# Side-chain swaps in a minibinder against a rhodanese domain-containing protein

The target is a rhodanese domain-containing protein: MNHSNDIKAREIKERLTNNELLNLLDVREKIEYHTHNIGGLNIPVGKLKESLEQLQWQYNDEIIVICSAGLRSETAKSILEQNGYQNVRNLTGGLLAIEKLQSI

The starting minibinder is: SEMEERKREFRKRMAQLLLEFLQTGDIDRTKRKAKEELEEALEETRDDPEEERRYYREMFLAVLGDLINHFKEKGDKERVRELEREVEELLQ

Predicted structure:
């Protein structure tokens, strides 16, 4: 069975609304993050492999990777999985999908 | 669904191209292969609703946007302008 462990915007919105602490990794550029974000640690995808020691999470912790539309974060998921992280979930549709839910 | 799996596989292929770009710096190969993937996906889905086909075009634009961000970080203003012009042409 192919286990796509992706996470959708509705699940994230529900968990944040319930004040759940999420391990969010935003892989957009610093300027994008500082303009608007939903929290978490920000490491641009192009620097992620060299910055893995900055992650304070265990290899089996749930890590939710985020970018604007879901592409850079899919790349980040691959980088993390290649480096031993076992529970990495890509936000499909990225922050745009979360914004779409909030505007409706 | 089969449409959702097709979109997921396409996203994975595009993300792999971005990873290879980060490793090699080969922008021309990345753009060429991403365009080939887009054209193939649009042909395979030519009878699908336009909303479904829009996903593939938006993912290709995301590849170009990620390339733009890369060269903005490096300060390569000429390459940024070229890529922004390509995006504008696609959006008409």

Every structure and every effect on binding described here comes from a model's predictions, not from measurement.

## Binder helices 1 and 3 around target R72

The starting design is the current lead. Per the model, swapping R to K at position 11 and D to K at position 66 probably impairs recognition of the target. In the lead, binder R11 forms salt bridges with target D6 and E74, and binder D66 forms one with target R72. The variant has no reliable pose. Repulsion between the new K66 and target R72 is plausible, but neither swap is tested alone.

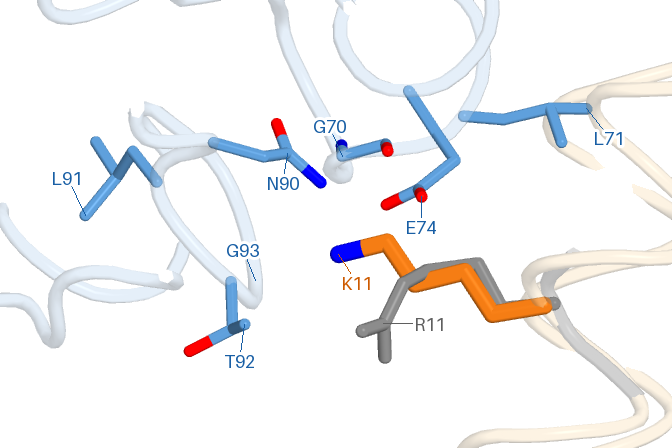
R to K at position 11, overlaid on the lead's pose near target G70, L71 and E74, with the old side chain gray, the new one orange and target residues blue. Throughout, dashed lines are the polar contacts of just the one model drawn; the discussion ignores those that don't recur across predictions.

Should the binder carry D to Q at position 66, its affinity is expected to fall. Glutamine can hydrogen bond, but lacks the charge that pairs binder D66 with target R72. The model cannot place the variant with confidence, suggesting that this lead depends on that salt bridge.

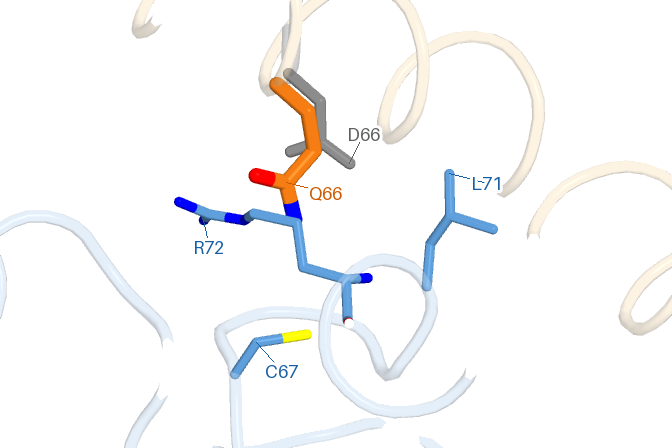
D to Q at position 66, overlaid on the lead's pose near target C67, L71 and R72.

In our computational screen, L to V at position 18 is predicted to weaken binding. Binder L18, on helix 1, rests against target R72, and the variant finds no dependable pose. The shorter valine may fail to reach the arginine's hydrocarbon stem.

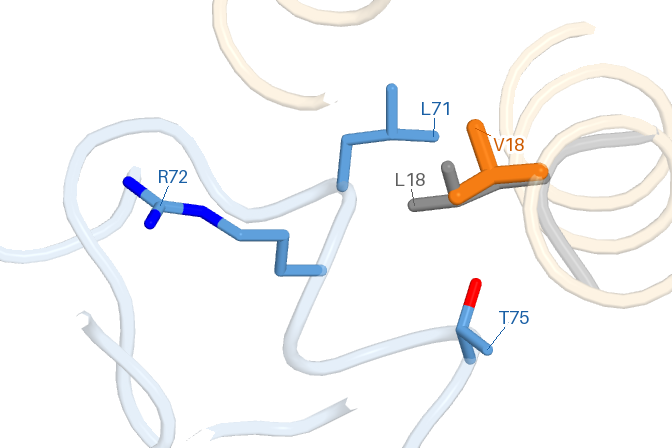
L to V at position 18, overlaid near target L71, R72 and T75.

Next come L to K at position 22 and D to L at position 66. Predicted affinity worsens. In the lead, binder L22 covers target V45 and G46. The swaps put a charge at that nonpolar patch and remove the one facing target R72, and either could explain why the variant's placement is uncertain.

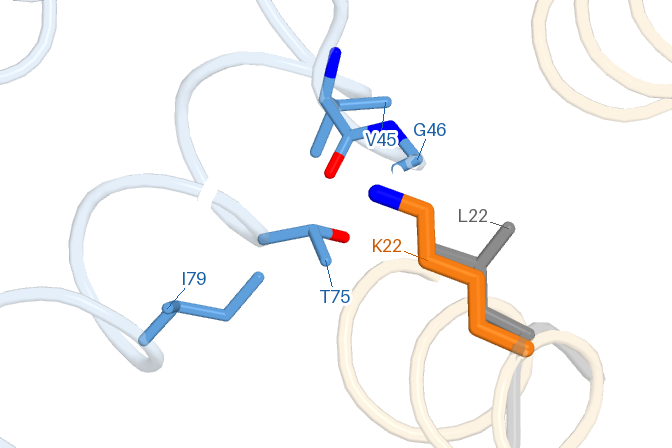
L to K at position 22, overlaid near target V45, G46, T75 and I79.

## The face of binder helix 1 and the interface rim

Per the model, L to I at position 19 with E to Q at position 73 probably impairs recognition. Binder L19 lies against target T75 and I79, while binder E73 sits near the like-charged target E29. Removing that repulsion looks helpful, yet no clear pose emerges. Isoleucine's branch near the backbone may fit poorly, though the effects cannot be separated.

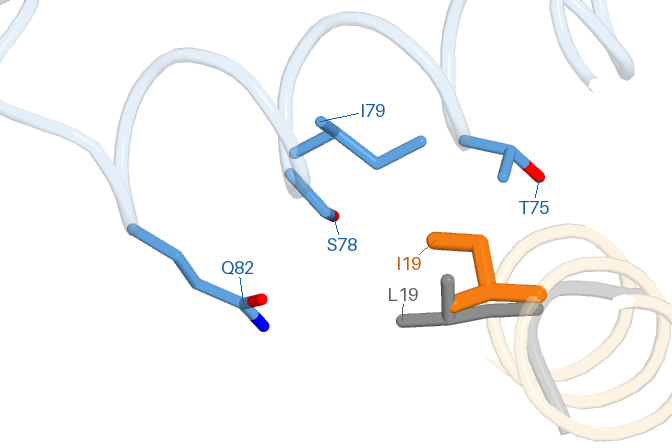
L to I at position 19, overlaid near target T75, S78, I79 and Q82.

Should the binder carry L to Q at position 18 and E to D at position 73, its predicted affinity will fall. A polar amide replaces the leucine against target R72, and the binder's acid near target E29 shortens but stays negative. With no trustworthy pose, neither swap can be singled out.

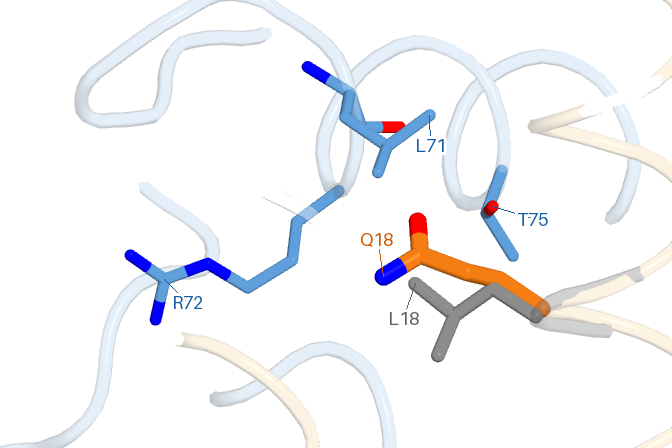
L to Q at position 18, overlaid near target L71, R72 and T75.

Our screen predicts weaker binding for R to P at position 8 with L to R at position 22. Binder R8 touches target S4 and pairs with target D6. Proline gives up that charge and tends to disrupt helices, while arginine brings bulk and charge to target V45 and G46. Either may account for the unsettled pose.

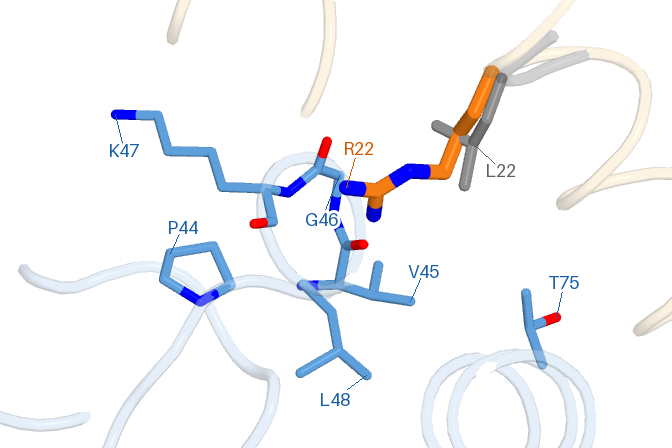
L to R at position 22, overlaid near target V45, G46 and K47.

The next variant swaps E to F at position 5 and L to E at position 18. Modelled affinity drops. Binder E5 has no lasting contact with the target, so suspicion falls on losing the leucine against target R72, but the variant yields no reliable structure to confirm this.

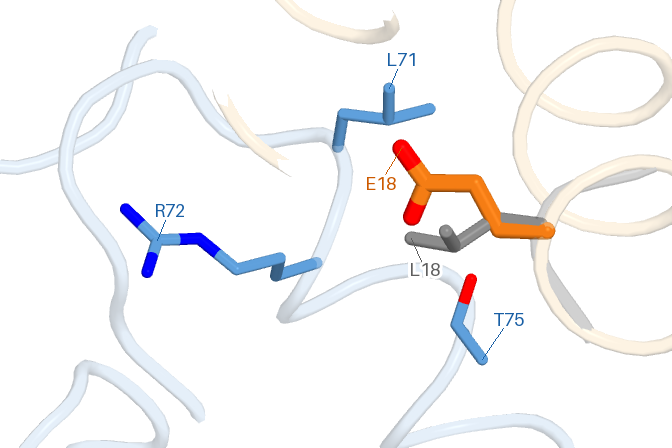
L to E at position 18, overlaid near target L71, R72 and T75.

Per the model, L to A at position 19 probably impairs recognition. The binder no longer docks convincingly, perhaps because alanine's methyl group cannot cover target T75 and I79 as leucine does.

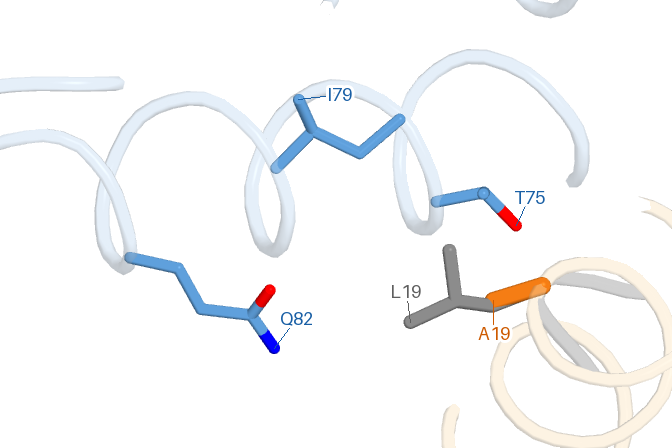
L to A at position 19, overlaid near target T75, I79 and Q82.

Should the binder carry only L to E at position 18, its affinity is expected to fall. An acid beside target R72 might seem to offer a salt bridge, but no dependable pose results. This position apparently needs nonpolar packing more than an opposite charge.

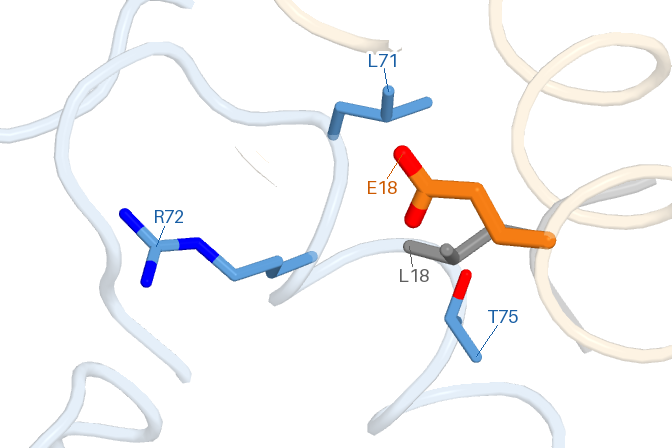
L to E at position 18, overlaid beside target R72, with L71 and T75 also drawn.

In our screen, R to A at position 8 with E to R at position 73 is predicted to weaken binding. Alanine cannot keep the salt bridge to target D6. The new arginine could attract target E29, but target K47 is also nearby and could repel it. The pose is too uncertain to decide among these effects.

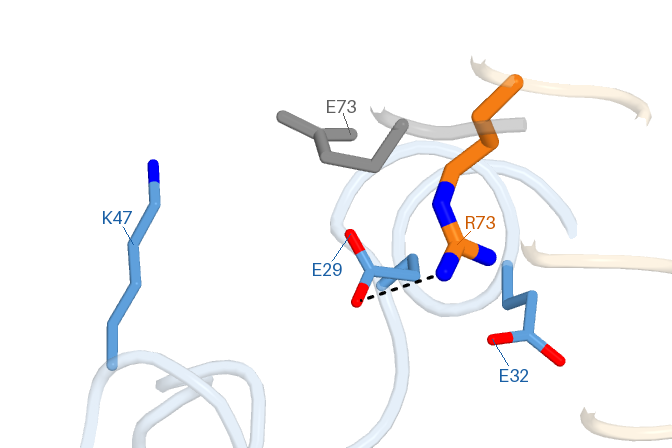
E to R at position 73, with target E29, E32 and K47.

Next is L to M at position 19. Computed affinity worsens. Methionine is nonpolar too, yet the model cannot settle on a placement. Taken with the alanine variant, this suggests that target T75 and I79 favor leucine's particular size and shape.

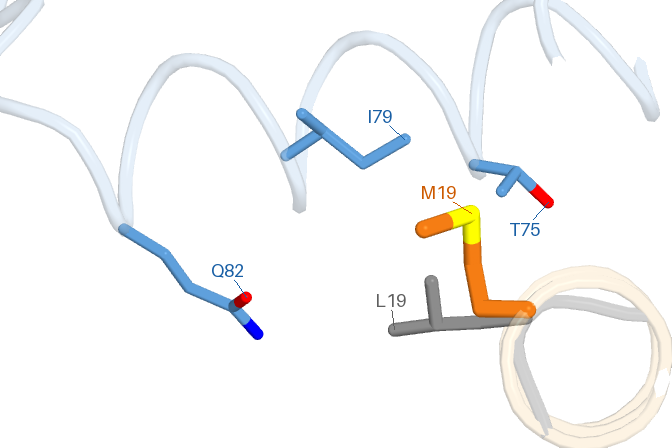
L to M at position 19, overlaid near target T75, I79 and Q82.

Per the model, K to F at position 12 with A to I at position 15 probably impairs recognition. Binder K12 only grazes target E74, whereas binder A15 nestles against target E74 and T75, with a backbone hydrogen bond to the latter. Isoleucine may crowd this close approach, but paired swaps and an unreliable pose leave the cause open. The starting design remains the current lead.

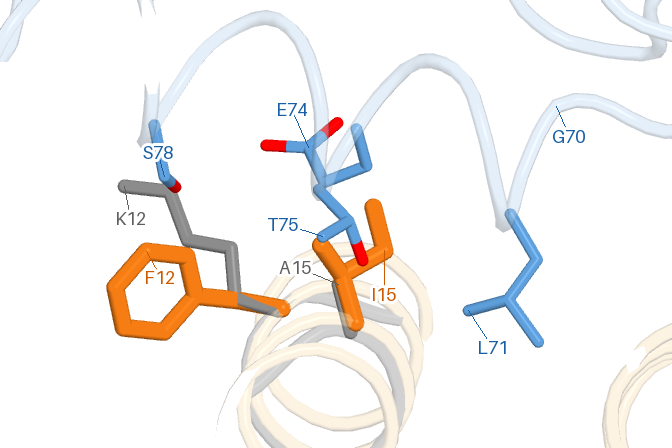
A to I at position 15 and K to F at position 12, overlaid near target L71, E74, T75 and S78.

## Binder helix 3 near target L71 and E29

Should the binder carry A to I at position 62, its affinity is predicted to rise sharply. Binder A62 only brushes target L71, but isoleucine presses against both L71 and R72, probably filling an empty space with nonpolar surface. Helix 1 adjusts as well: binder R11 gains packing with target G70 and L71 while losing it with target E74, and binder M14 now meets target L71.

The salt bridge from binder D66 to target R72 disappears, so the fuller packing around target L71 seems to outweigh it. This variant becomes the current lead.

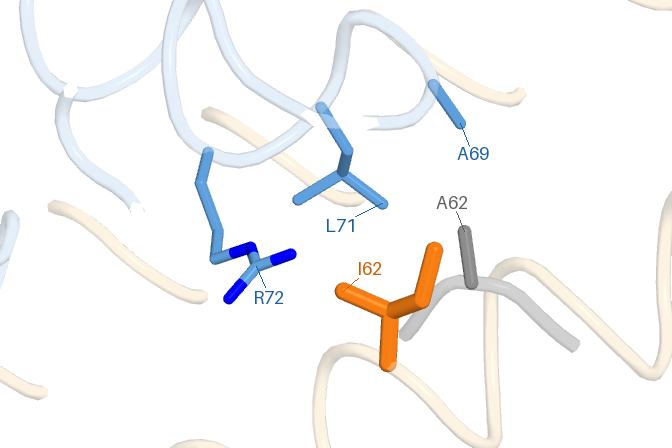
A to I at position 62, with target A69, L71 and R72.

In our screen, E to L at position 58 is predicted to leave binding about unchanged. Binder E58 makes no consistent contact, and leucine merely skims target A69 and L96, probably burying too little surface to matter. The current lead stays as it is.

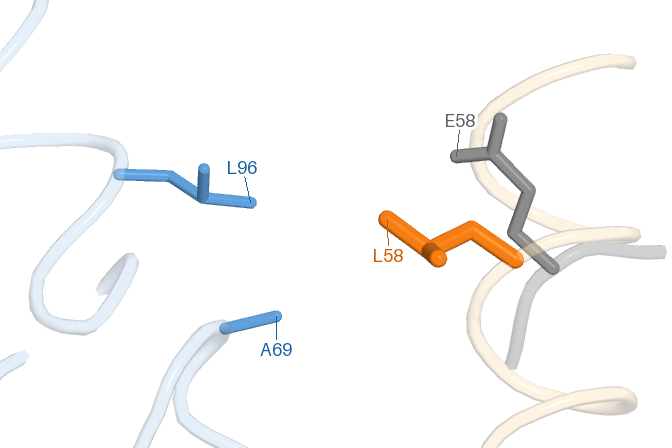
E to L at position 58, with target A69 and L96.

The next variant swaps N to V at position 69 and F to A at position 71. Predicted affinity improves. Binder V69 leans on target E29 as the asparagine does, and binder position 71 has no steady target contact before or after. A hydrogen bond from binder Q23 to target Q82 is lost. The contacts do not explain the gain, and both swaps pass together into the current lead.

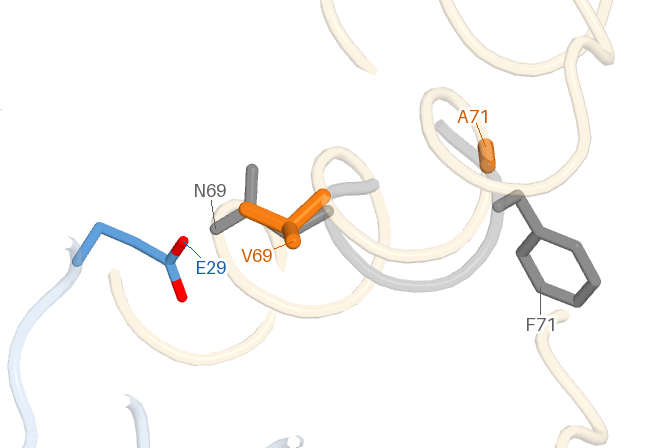
N to V at position 69 and F to A at position 71, with target E29.

## Binder positions beside target R72 and T75

Per the model, L to H at position 18 with E to V at position 84 probably impairs recognition severely. In the lead, binder L18 lies against target R72 and T75. Histidine touches and hydrogen bonds to T75 but leaves R72. Binder M14 and M59 also lose target L71, and binder I62 loses target R72, although binder R11 gains a salt bridge to target D6.

Position 84, on binder helix 4, makes no lasting contact either way. Histidine is therefore the likelier cause, though it is not isolated, and its hydrogen bond seems a poor trade for the packing. Neither swap is kept.

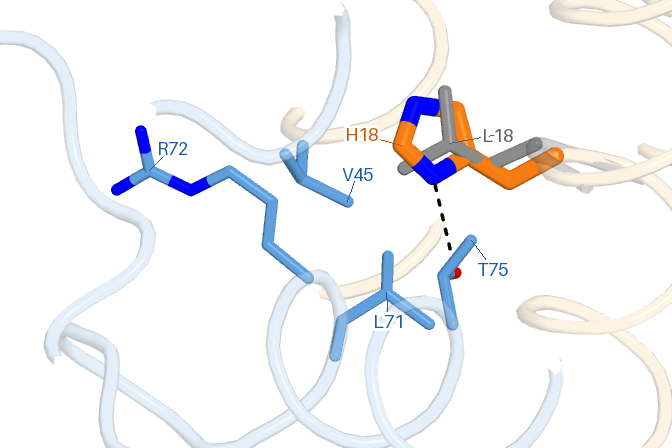
L to H at position 18, with target V45, L71, R72 and T75.

Should the binder carry E to L at position 58 and D to Q at position 66, its affinity is expected to rise. In the lead, binder D66 touches target R72 without a salt bridge and sits near the like-charged target E29. Glutamine keeps the packing, removes the repulsion and hydrogen bonds to both residues. Binder L58 again skims target A69 and L96, and binder L18 gains contact with target L71.

Since the swap at position 58 does little in an earlier lead, glutamine is the likelier contributor, though it is not tested alone here. The same glutamine lowers predicted affinity in the starting design, plausibly because there it costs a salt bridge. Both swaps are kept.

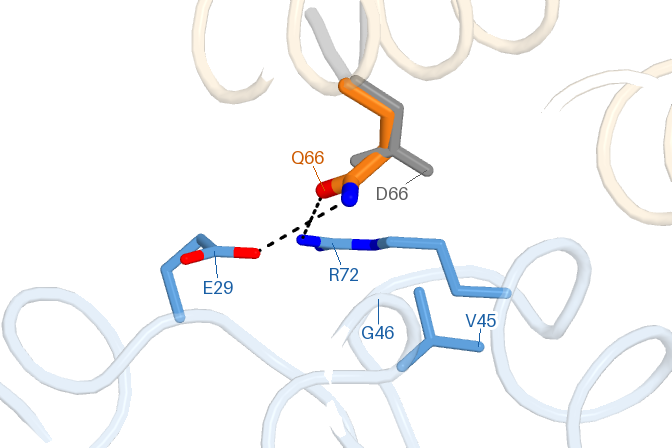
D to Q at position 66, with target E29, V45, G46 and R72.

## The whole interface

The best design is predicted to bind far better than the start. It carries E to L at position 58, A to I at position 62, D to Q at position 66, N to V at position 69 and F to A at position 71.

Its sequence is: SEMEERKREFRKRMAQLLLEFLQTGDIDRTKRKAKEELEEALEETRDDPEEERRYYRLMFLIVLGQLIVHAKEKGDKERVRELEREVEELLQ

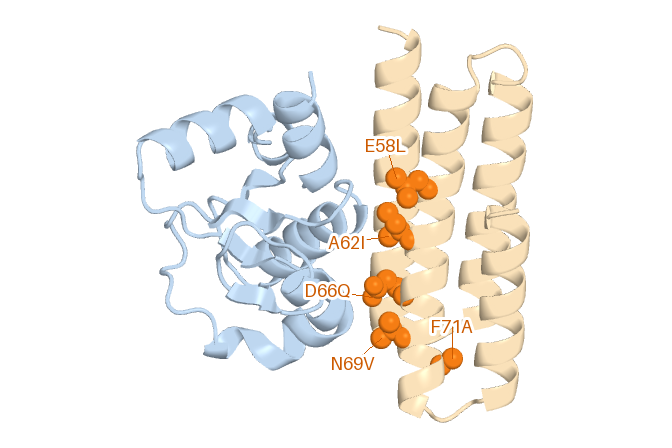
The final complex, with the target pale blue, the binder pale orange and the side chains that differ from the start as orange spheres.

The predictions favor nonpolar packing around target L71 and R72, supplied by binder M14, L18, M59 and I62. They also favor leucine at binder position 19, against target T75 and I79. On evidence from paired swaps only, binder position 22 suits leucine over target V45 and G46, and position 15 suits a small alanine.

Polar contacts surround this core. Binder R11, E51 and E73 form salt bridges with target E74, K100 and K47, respectively, and binder K12 hydrogen bonds to target H3. At binder position 66, aspartate is favored while it pairs with target R72; once that bridge is gone, a neutral glutamine linking target E29 and R72 appears preferable.

The predictions argue against shorter, polar or charged side chains at binder position 18, against reshaping the leucine at position 19 and, more tentatively, against positive charge at positions 22 and 66.